Researcher: The target is a DUF3870 domain-containing protein from Bacillota: MSKYHKKTLYVVGDSKTATNNPITAQFNAYFIALIIDMESEMILDMGVSTILEETRNFVKSIFIGYSMKRGEEPLIEEIEQRYYGSSKKALIVAWKDAYKKYVQIRRNK

The starting minibinder is: SREEELDSIISKLFREIHKLFDKKYKGEATEEDAKKAKKLMEELEKYIKEFKKVVGGGDLDYGLYDLKYKVFKQKYEELFLN

Predicted complex (target, then binder):
């Protein structure tokens, strides 16, 4: 698979501790996986821990093609403006976690 | 080899187009930059098609270039056509 090429990075962002659902434990874990091109730093593909295919496709449309060089905030703003699901906060936290990990990875290279 | 030449050309095109994306995000892109971005996207598509002919559709490097092209094309349309 081309997206798993040796010149791509796989980064997982989690929302376990920042997004507690007081109703059930089954909503305690939320995560995204980003496949990032090392040269351009663009997100080539992503996964999100959601059951609905339509939700997954919509979230992918926000993330795919985003340049990590733009920083954390522009993607947060788009999520806030366009994604009105119960997992909005969890998605933002997971994104922030993935971004932080990515920055650490790039500093070590 | 022709493969190595195409790899260099394609990589350079991706870098140049990315610079134009950066200019657009900063609000610094001109009409001249938009015309250049269009030309570079067309050249990128052409050279990736030639690369496919040289290395075959199952080649891993071609697969990455094809995926990157699709992502870049969508971003180009968002930034310069809309």
């Amino acid at each position: 698979m081309s997206k798993y090429h040796k010149k791509t990075l796989y980064v997982v962002g989690d929302s376990k501790t920042a997004t507690n659902n007081p109703i059930t434990a089954q909503f305690n874990a939320y995560f995204i996986a980003l496949i990032i091109d090392m040269e351009s730093e663009m997100i080539l593909d992503m996964g999100v821990s959601t059951i609905l295919e339509e939700t997954r496709n919509f979230v992918k449309s926000i993330f795919i093609g985003y340049s990590m060089k733009r920083g954390e905030e522009p993607l947060i703003e788009e999520i806030e403006q366009r994604y009105y699901g119960s997992s909005k906060k969890a998605l933002i936290v997971a994104w922030k976690d993935a971004y932080k990990k990515y920055v650490q990875i790039r500093r070590n290279k | 080899s022709r493969e190595e030449e195409l790899d260099s050309i394609i990589s350079k095109l991706f870098r140049e187009i990315h610079k134009l994306f950066d200019k657009k995000y900063k609000g610094e892109a001109t009409e001249e930059d938009a015309k250049k971005a269009k030309k570079l996207m067309e050249e990128l598509e052409k050279y990736i098609k030639e690369f496919k002919k040289v290395v075959g559709g199952g080649d891993l490097d071609y697969g990455l270039y094809d995926l990157k092209y699709k992502v870049f094309k969508q971003k180009y349309e968002e930034l310069f056509l809309n």

Modeller: Every structure and outcome here reflects a computed view of the interface, not a laboratory measurement.

Researcher: Binder H18, in helix 1, hydrogen-bonds to the backbone of target S40 and rests against M42 and K69. Before I order H18->F, does it hurt binding?

Modeller: Yes, predicted binding suffers badly, and no reliable pose emerges. Phenylalanine cannot make that hydrogen bond, which may matter in this starting sequence.

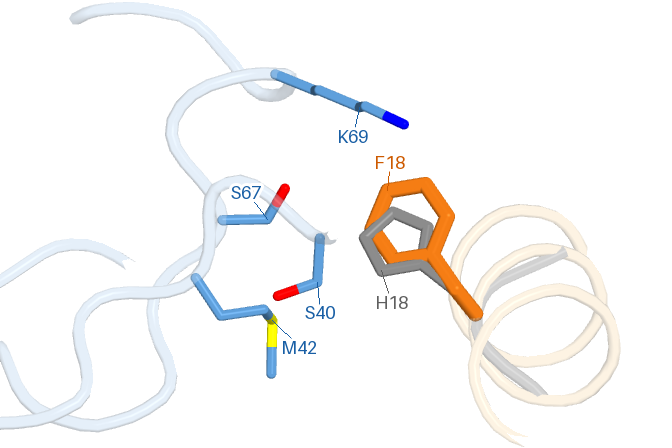
H18->F is overlaid on the earlier pose near target S40, M42, S67 and K69, with the old side chain gray, the new one orange and target residues blue. In every panel, a dashed line is a polar contact in that particular model; the text follows the consensus of the predictions, so the two can differ.

Researcher: In binder helix 3, L60 grazes target H5, L64 packs against it, and V71 sits on target L44 and I64. Are L60->R, L64->M and V71->A neutral together?

Modeller: No, they are predicted to be very detrimental, leaving the binder's placement uncertain. Alanine may leave the hydrophobic patch underfilled, but the three effects cannot be separated.

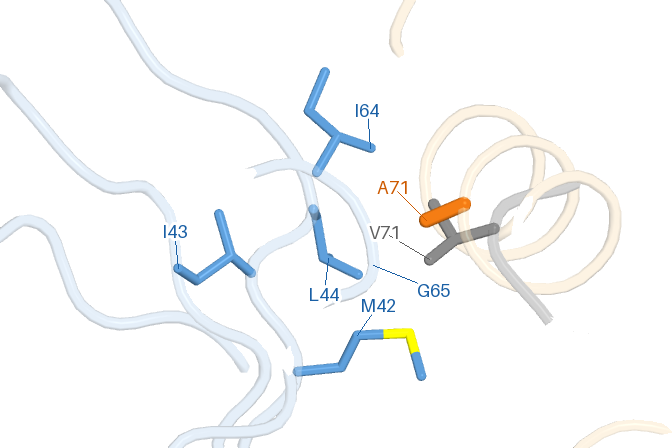
V71->A is shown with target M42, I43, L44, I64 and G65.

Researcher: Binder R15, in helix 1, forms a salt bridge with target E39. How do you rate R15->N?

Modeller: Most likely neutral, by the prediction. Asparagine makes no lasting contact, so that bridge seems dispensable. The start remains the running best.

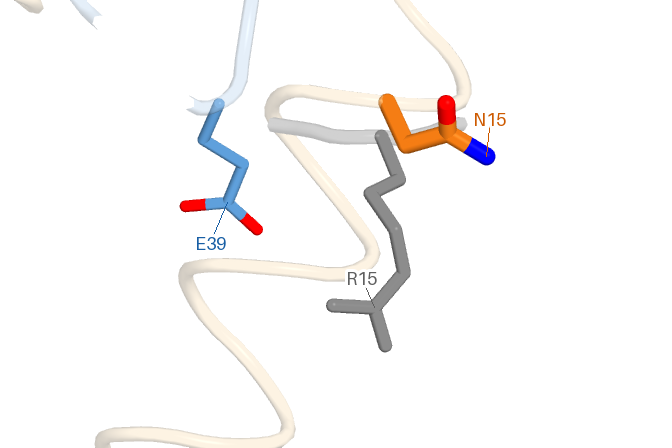
R15->N is shown with target E39.

Researcher: In binder helix 3, L67 touches target K3 and L44, and K75 touches target G65. Binder K68 lies on target L44 and salt-bridges to D37 and E39. What is expected from L67->V, K68->I and K75->E?

Modeller: Probably greatly diminished binding, with no dependable pose. Removing two positive charges and adding a negative one plausibly suits the acidic patch poorly, though the shorter valine could also contribute.

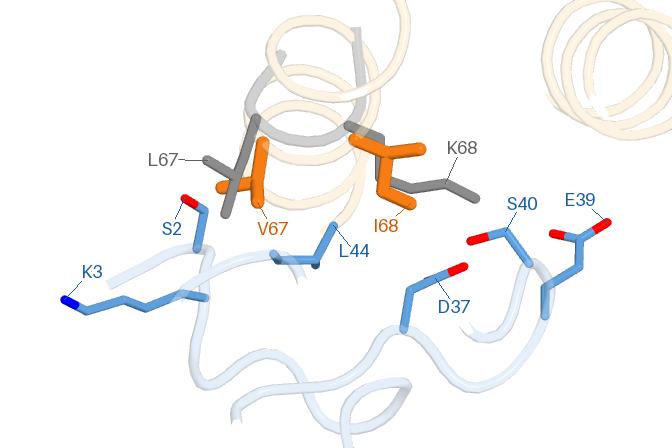
K68->I and L67->V are overlaid on the earlier pose near target K3, D37, E39 and L44.

Researcher: Binder H18 bonds to target S40, and binder V71 contacts target L44 and I64. Would H18->Q with V71->L hurt binding?

Modeller: Yes, modelled binding suffers severely, and the docking is uncertain. Glutamine might misplace the hydrogen bond, or leucine might crowd the patch.

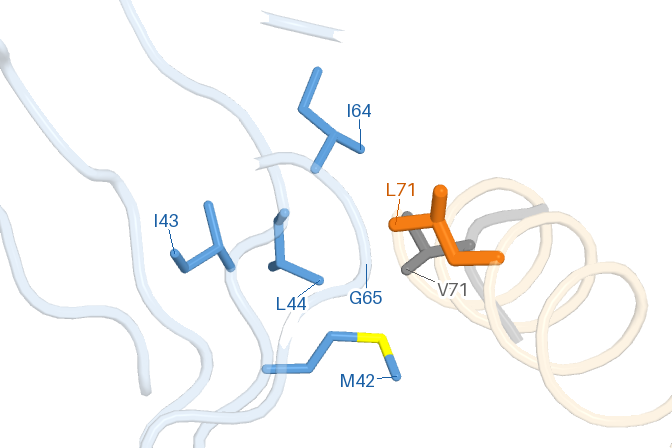
V71->L is shown with target M42, I43, L44, I64 and G65.

Researcher: Binder L60 only brushes target H5. Is L60->I neutral?

Modeller: No, it is predicted to be detrimental. Isoleucine has no stable contact, and binder H18, G63 and L67 lose touch with target M42, S2 and K3 respectively, although binder R15 gains packing on target E39. Branching close to the backbone may shift how helix 3 sits.

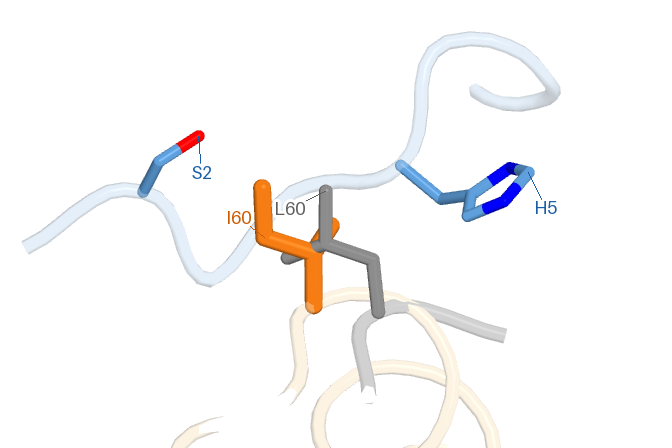
L60->I is shown with target S2 and H5.

Researcher: Beside binder L60, D61 hydrogen-bonds to target H5, and the binder's G63 backbone bonds to target S2. Rate L60->V, D61->S and G63->M together.

Modeller: Most likely very harmful, and the prediction offers no trustworthy pose. Serine may be too short to reach target H5, but any of the three could disturb this end of the helix.

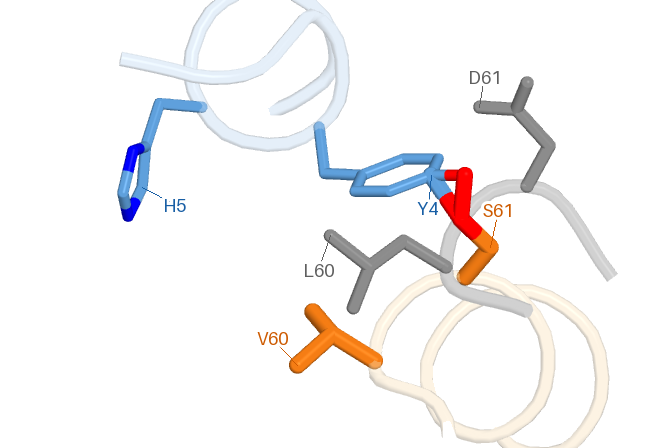
L60->V and D61->S are shown with target Y4 and H5.

Researcher: In binder helix 1, F21 skims target M42 and Y25 leans on target R70. What should I expect from F21->L with Y25->V?

Modeller: Diminished binding is predicted. Leucine still skims target M42, while valine scarcely reaches R70. Target M42 also trades its contact with binder H18 for one with V71. The smaller side chains probably cover this surface less well than the aromatic rings.

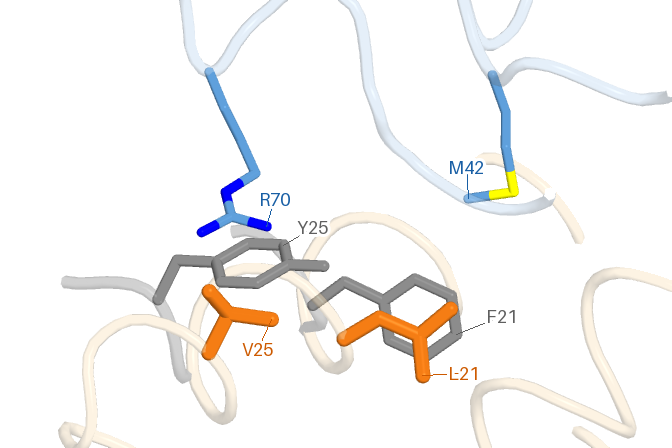
Y25->V and F21->L are shown with target M42 and R70.

Researcher: Binder Y25 meets target R70, and binder G63 bonds to target S2. Before I order Y25->L with G63->S, does binding suffer?

Modeller: Yes, predicted binding falls. Leucine still meets target R70, and serine keeps the backbone bond while adding packing on target S2. The contacts do not explain the decline.

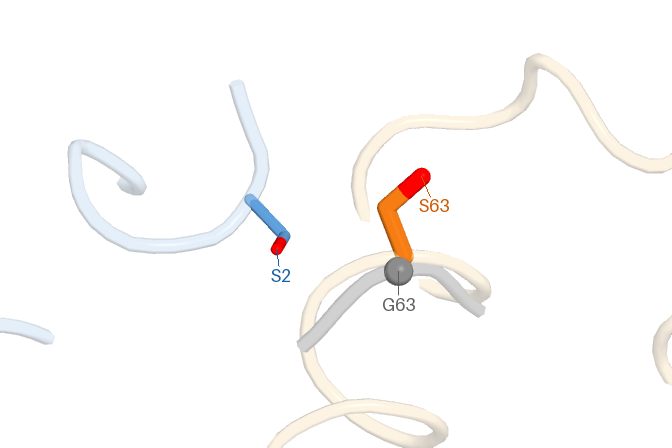
G63->S is shown with target S2.

Researcher: Binder F21 lightly touches target M42, and binder D61 bonds to target H5. Is F21->I with D61->T neutral?

Modeller: No, the computed effect is detrimental. Isoleucine has no persistent contact, and threonine only grazes target H5. Binder H18 also loses target M42, and binder G63 its bond to target S2. Both helices may be seated less securely.

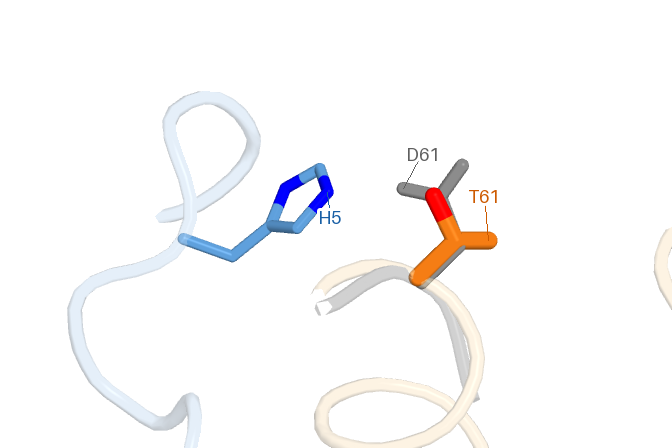
D61->T is shown with target H5.

Researcher: Binder D7, in helix 1, has no regular target contact, while binder L64 rests on target H5. How do D7->S and L64->Y rate?

Modeller: Most likely beneficial, by the prediction, and this design becomes the running best. Tyrosine reaches target H5, K7, T8 and D37 and hydrogen-bonds to D37, although binder G63 and L67 let go of target S2 and K3. The serine stays out of contact. The broad ring and its hydroxyl are the likelier cause, but neither substitution appears alone.

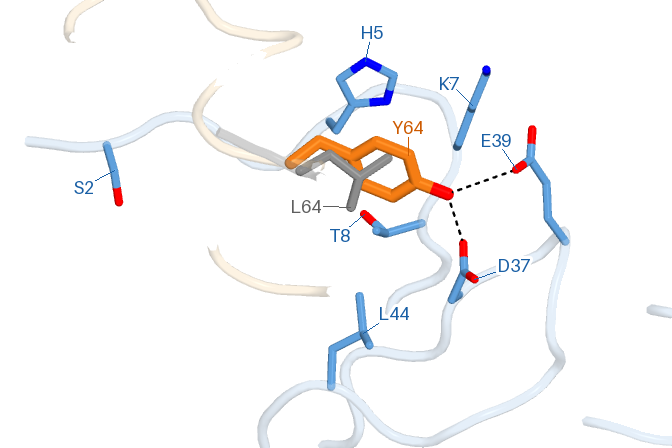
L64->Y is shown with target residues including H5, K7, T8 and D37.

Researcher: In this running best, binder E4 in helix 1 makes no lasting contact. Binder H18 bonds to target S40 and touches M42 and K69, while binder L60 brushes target K3 and H5. What is expected from E4->K, H18->F and L60->E?

Modeller: Improved binding is predicted, so all three carry forward. Phenylalanine lies against target M42, S67 and K69 without the S40 bond. Lysine makes no steady contact, glutamate grazes target H5, and binder L67 regains target K3. Glutamate might suit the target's lysine-rich N-terminal stretch. Since H18->F alone is very harmful in the starting design, its effect may depend on the surrounding sequence.

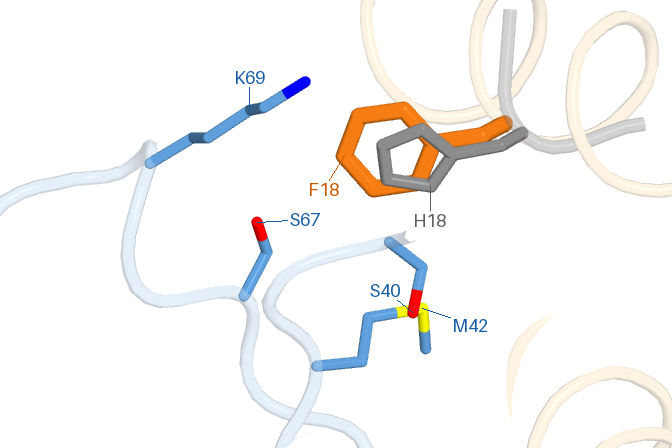
H18->F is shown with target S40, M42, S67 and K69.

Researcher: Binder Y25 rests on target R70, and binder E60 skims target H5. Binder Y64 contacts target H5 and K7 and bonds to D37. Would Y25->F, E60->R and Y64->I hurt?

Modeller: Yes, predicted binding drops sharply, with no convincing pose. Losing the tyrosine's ring and bond at 64 is a plausible cause, as is reversing the charge at 60. A cost at 25 cannot be excluded.

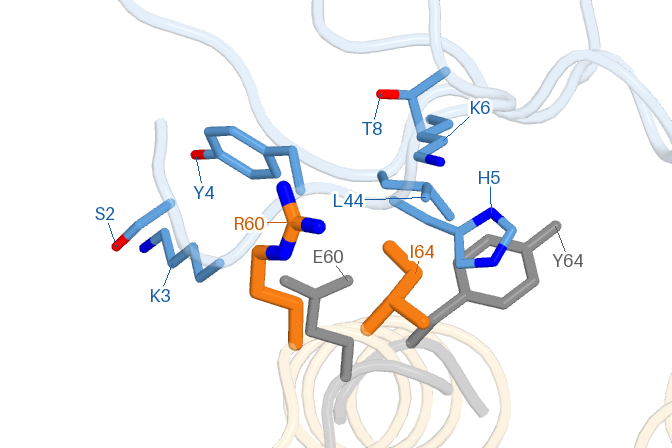
Y64->I and E60->R are shown with target residues including K3, H5, T8 and L44.

Researcher: Binder F18 lies against target M42, S67 and K69. Is F18->N neutral?

Modeller: No, it is predicted to be beneficial and joins the running best. Asparagine nestles against target S40 and restores the bond to its backbone, while binder D22 gains a salt bridge with target K69. The small amide seems to supply a well-placed donor and may leave room for that charge pair.

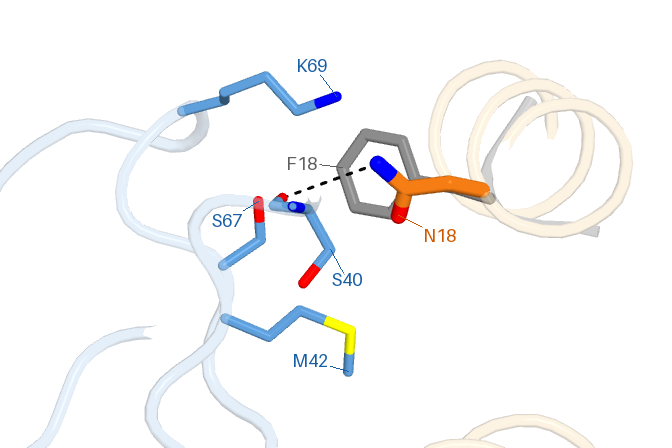
F18->N is shown with target S40, M42, S67 and K69.

Researcher: Binder N18 now bonds to target S40, while binder K12, also in helix 1, has no stable contact. Rate K12->S with N18->F.

Modeller: Most likely harmful, as modelled. Serine makes no contact to speak of. Phenylalanine returns to target M42, S67 and K69, but the S40 bond and binder D22's salt bridge disappear. That mirrors the previous design, pointing to position 18.

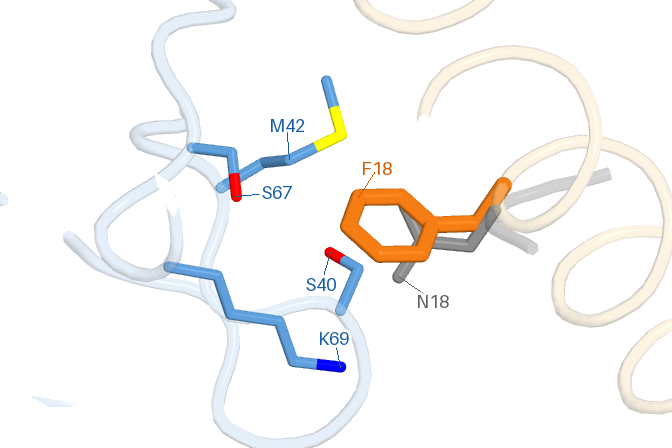
N18->F is shown with target S40, M42, S67 and K69.

Researcher: Binder G63 now only brushes target S2. What is the expected outcome of G63->K?

Modeller: Probably unchanged binding, according to the prediction. Lysine finds no steady partner and presumably faces solvent. The running best keeps glycine.

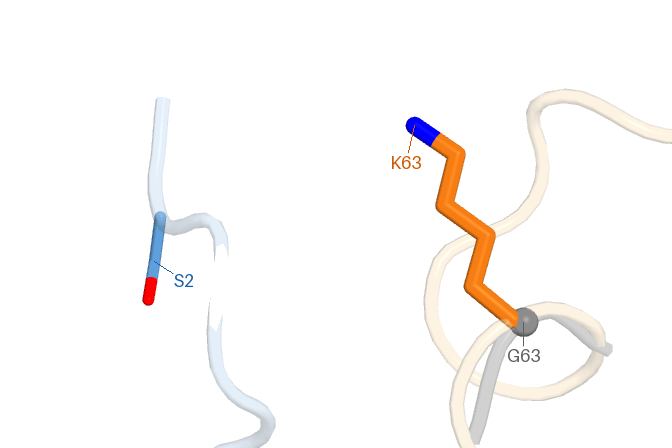
G63->K is shown with target S2.

Researcher: Binder K68 packs against target D37 and salt-bridges to D37 and E39. Before I order K68->H, does it hurt binding?

Modeller: Yes, predicted binding suffers. Histidine touches target D37 and L44 and hydrogen-bonds to S40, but loses the salt bridges. Binder R15 picks up packing and a bridge with target E39, apparently too little to compensate. A mostly uncharged ring probably suits this acidic patch less well than lysine.

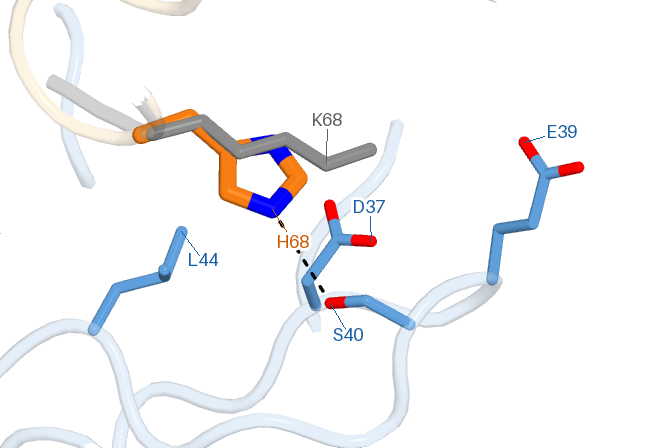
K68->H is shown with target D37, E39, S40 and L44.

Researcher: Which design is best overall?

Modeller: The one carrying E4->K, D7->S, H18->N, L60->E and L64->Y. It has a confidently modelled interface and is predicted to bind far better than the start: SREKELSSIISKLFREINKLFDKKYKGEATEEDAKKAKKLMEELEKYIKEFKKVVGGGDEDYGYYDLKYKVFKQKYEELFLN

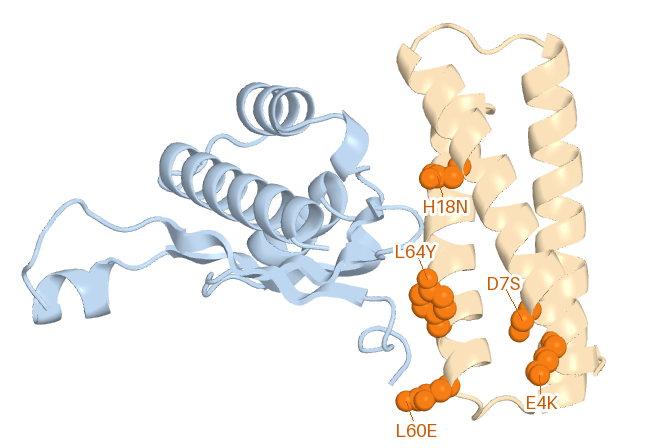
The whole final complex shows the target in pale blue, the binder in pale orange and side chains that differ from the start as orange spheres.

Researcher: What does this target want from a binder?

Modeller: On binder helix 3, the predictions favor a positive side chain at 68 facing target D37 and E39. They also favor tyrosine at 64, spanning target H5, K7 and T8 and bonding to D37, though that gain comes paired with D7->S. Binder L67, V71 and F72 provide hydrophobic cover around target L44, I64 and M42, with binder K75 alongside and binder D61 bonding to target H5. Their individual importance is not isolated.

On binder helix 1, they favor asparagine over phenylalanine at 18, bonding to the target's S40 backbone while binder D22 pairs with target K69. Aromatic rings at binder 21 and 25, against target M42 and R70, appear worth keeping. Binder 15 and 63 each tolerate the one substitution tried alone there.

The predictions disfavor histidine at binder 68 and isoleucine at 60. On the weaker evidence of combined substitutions, they also disfavor arginine at 60, replacing D61, resizing V71 and shrinking the aromatic side chains at 21, 25 and 64.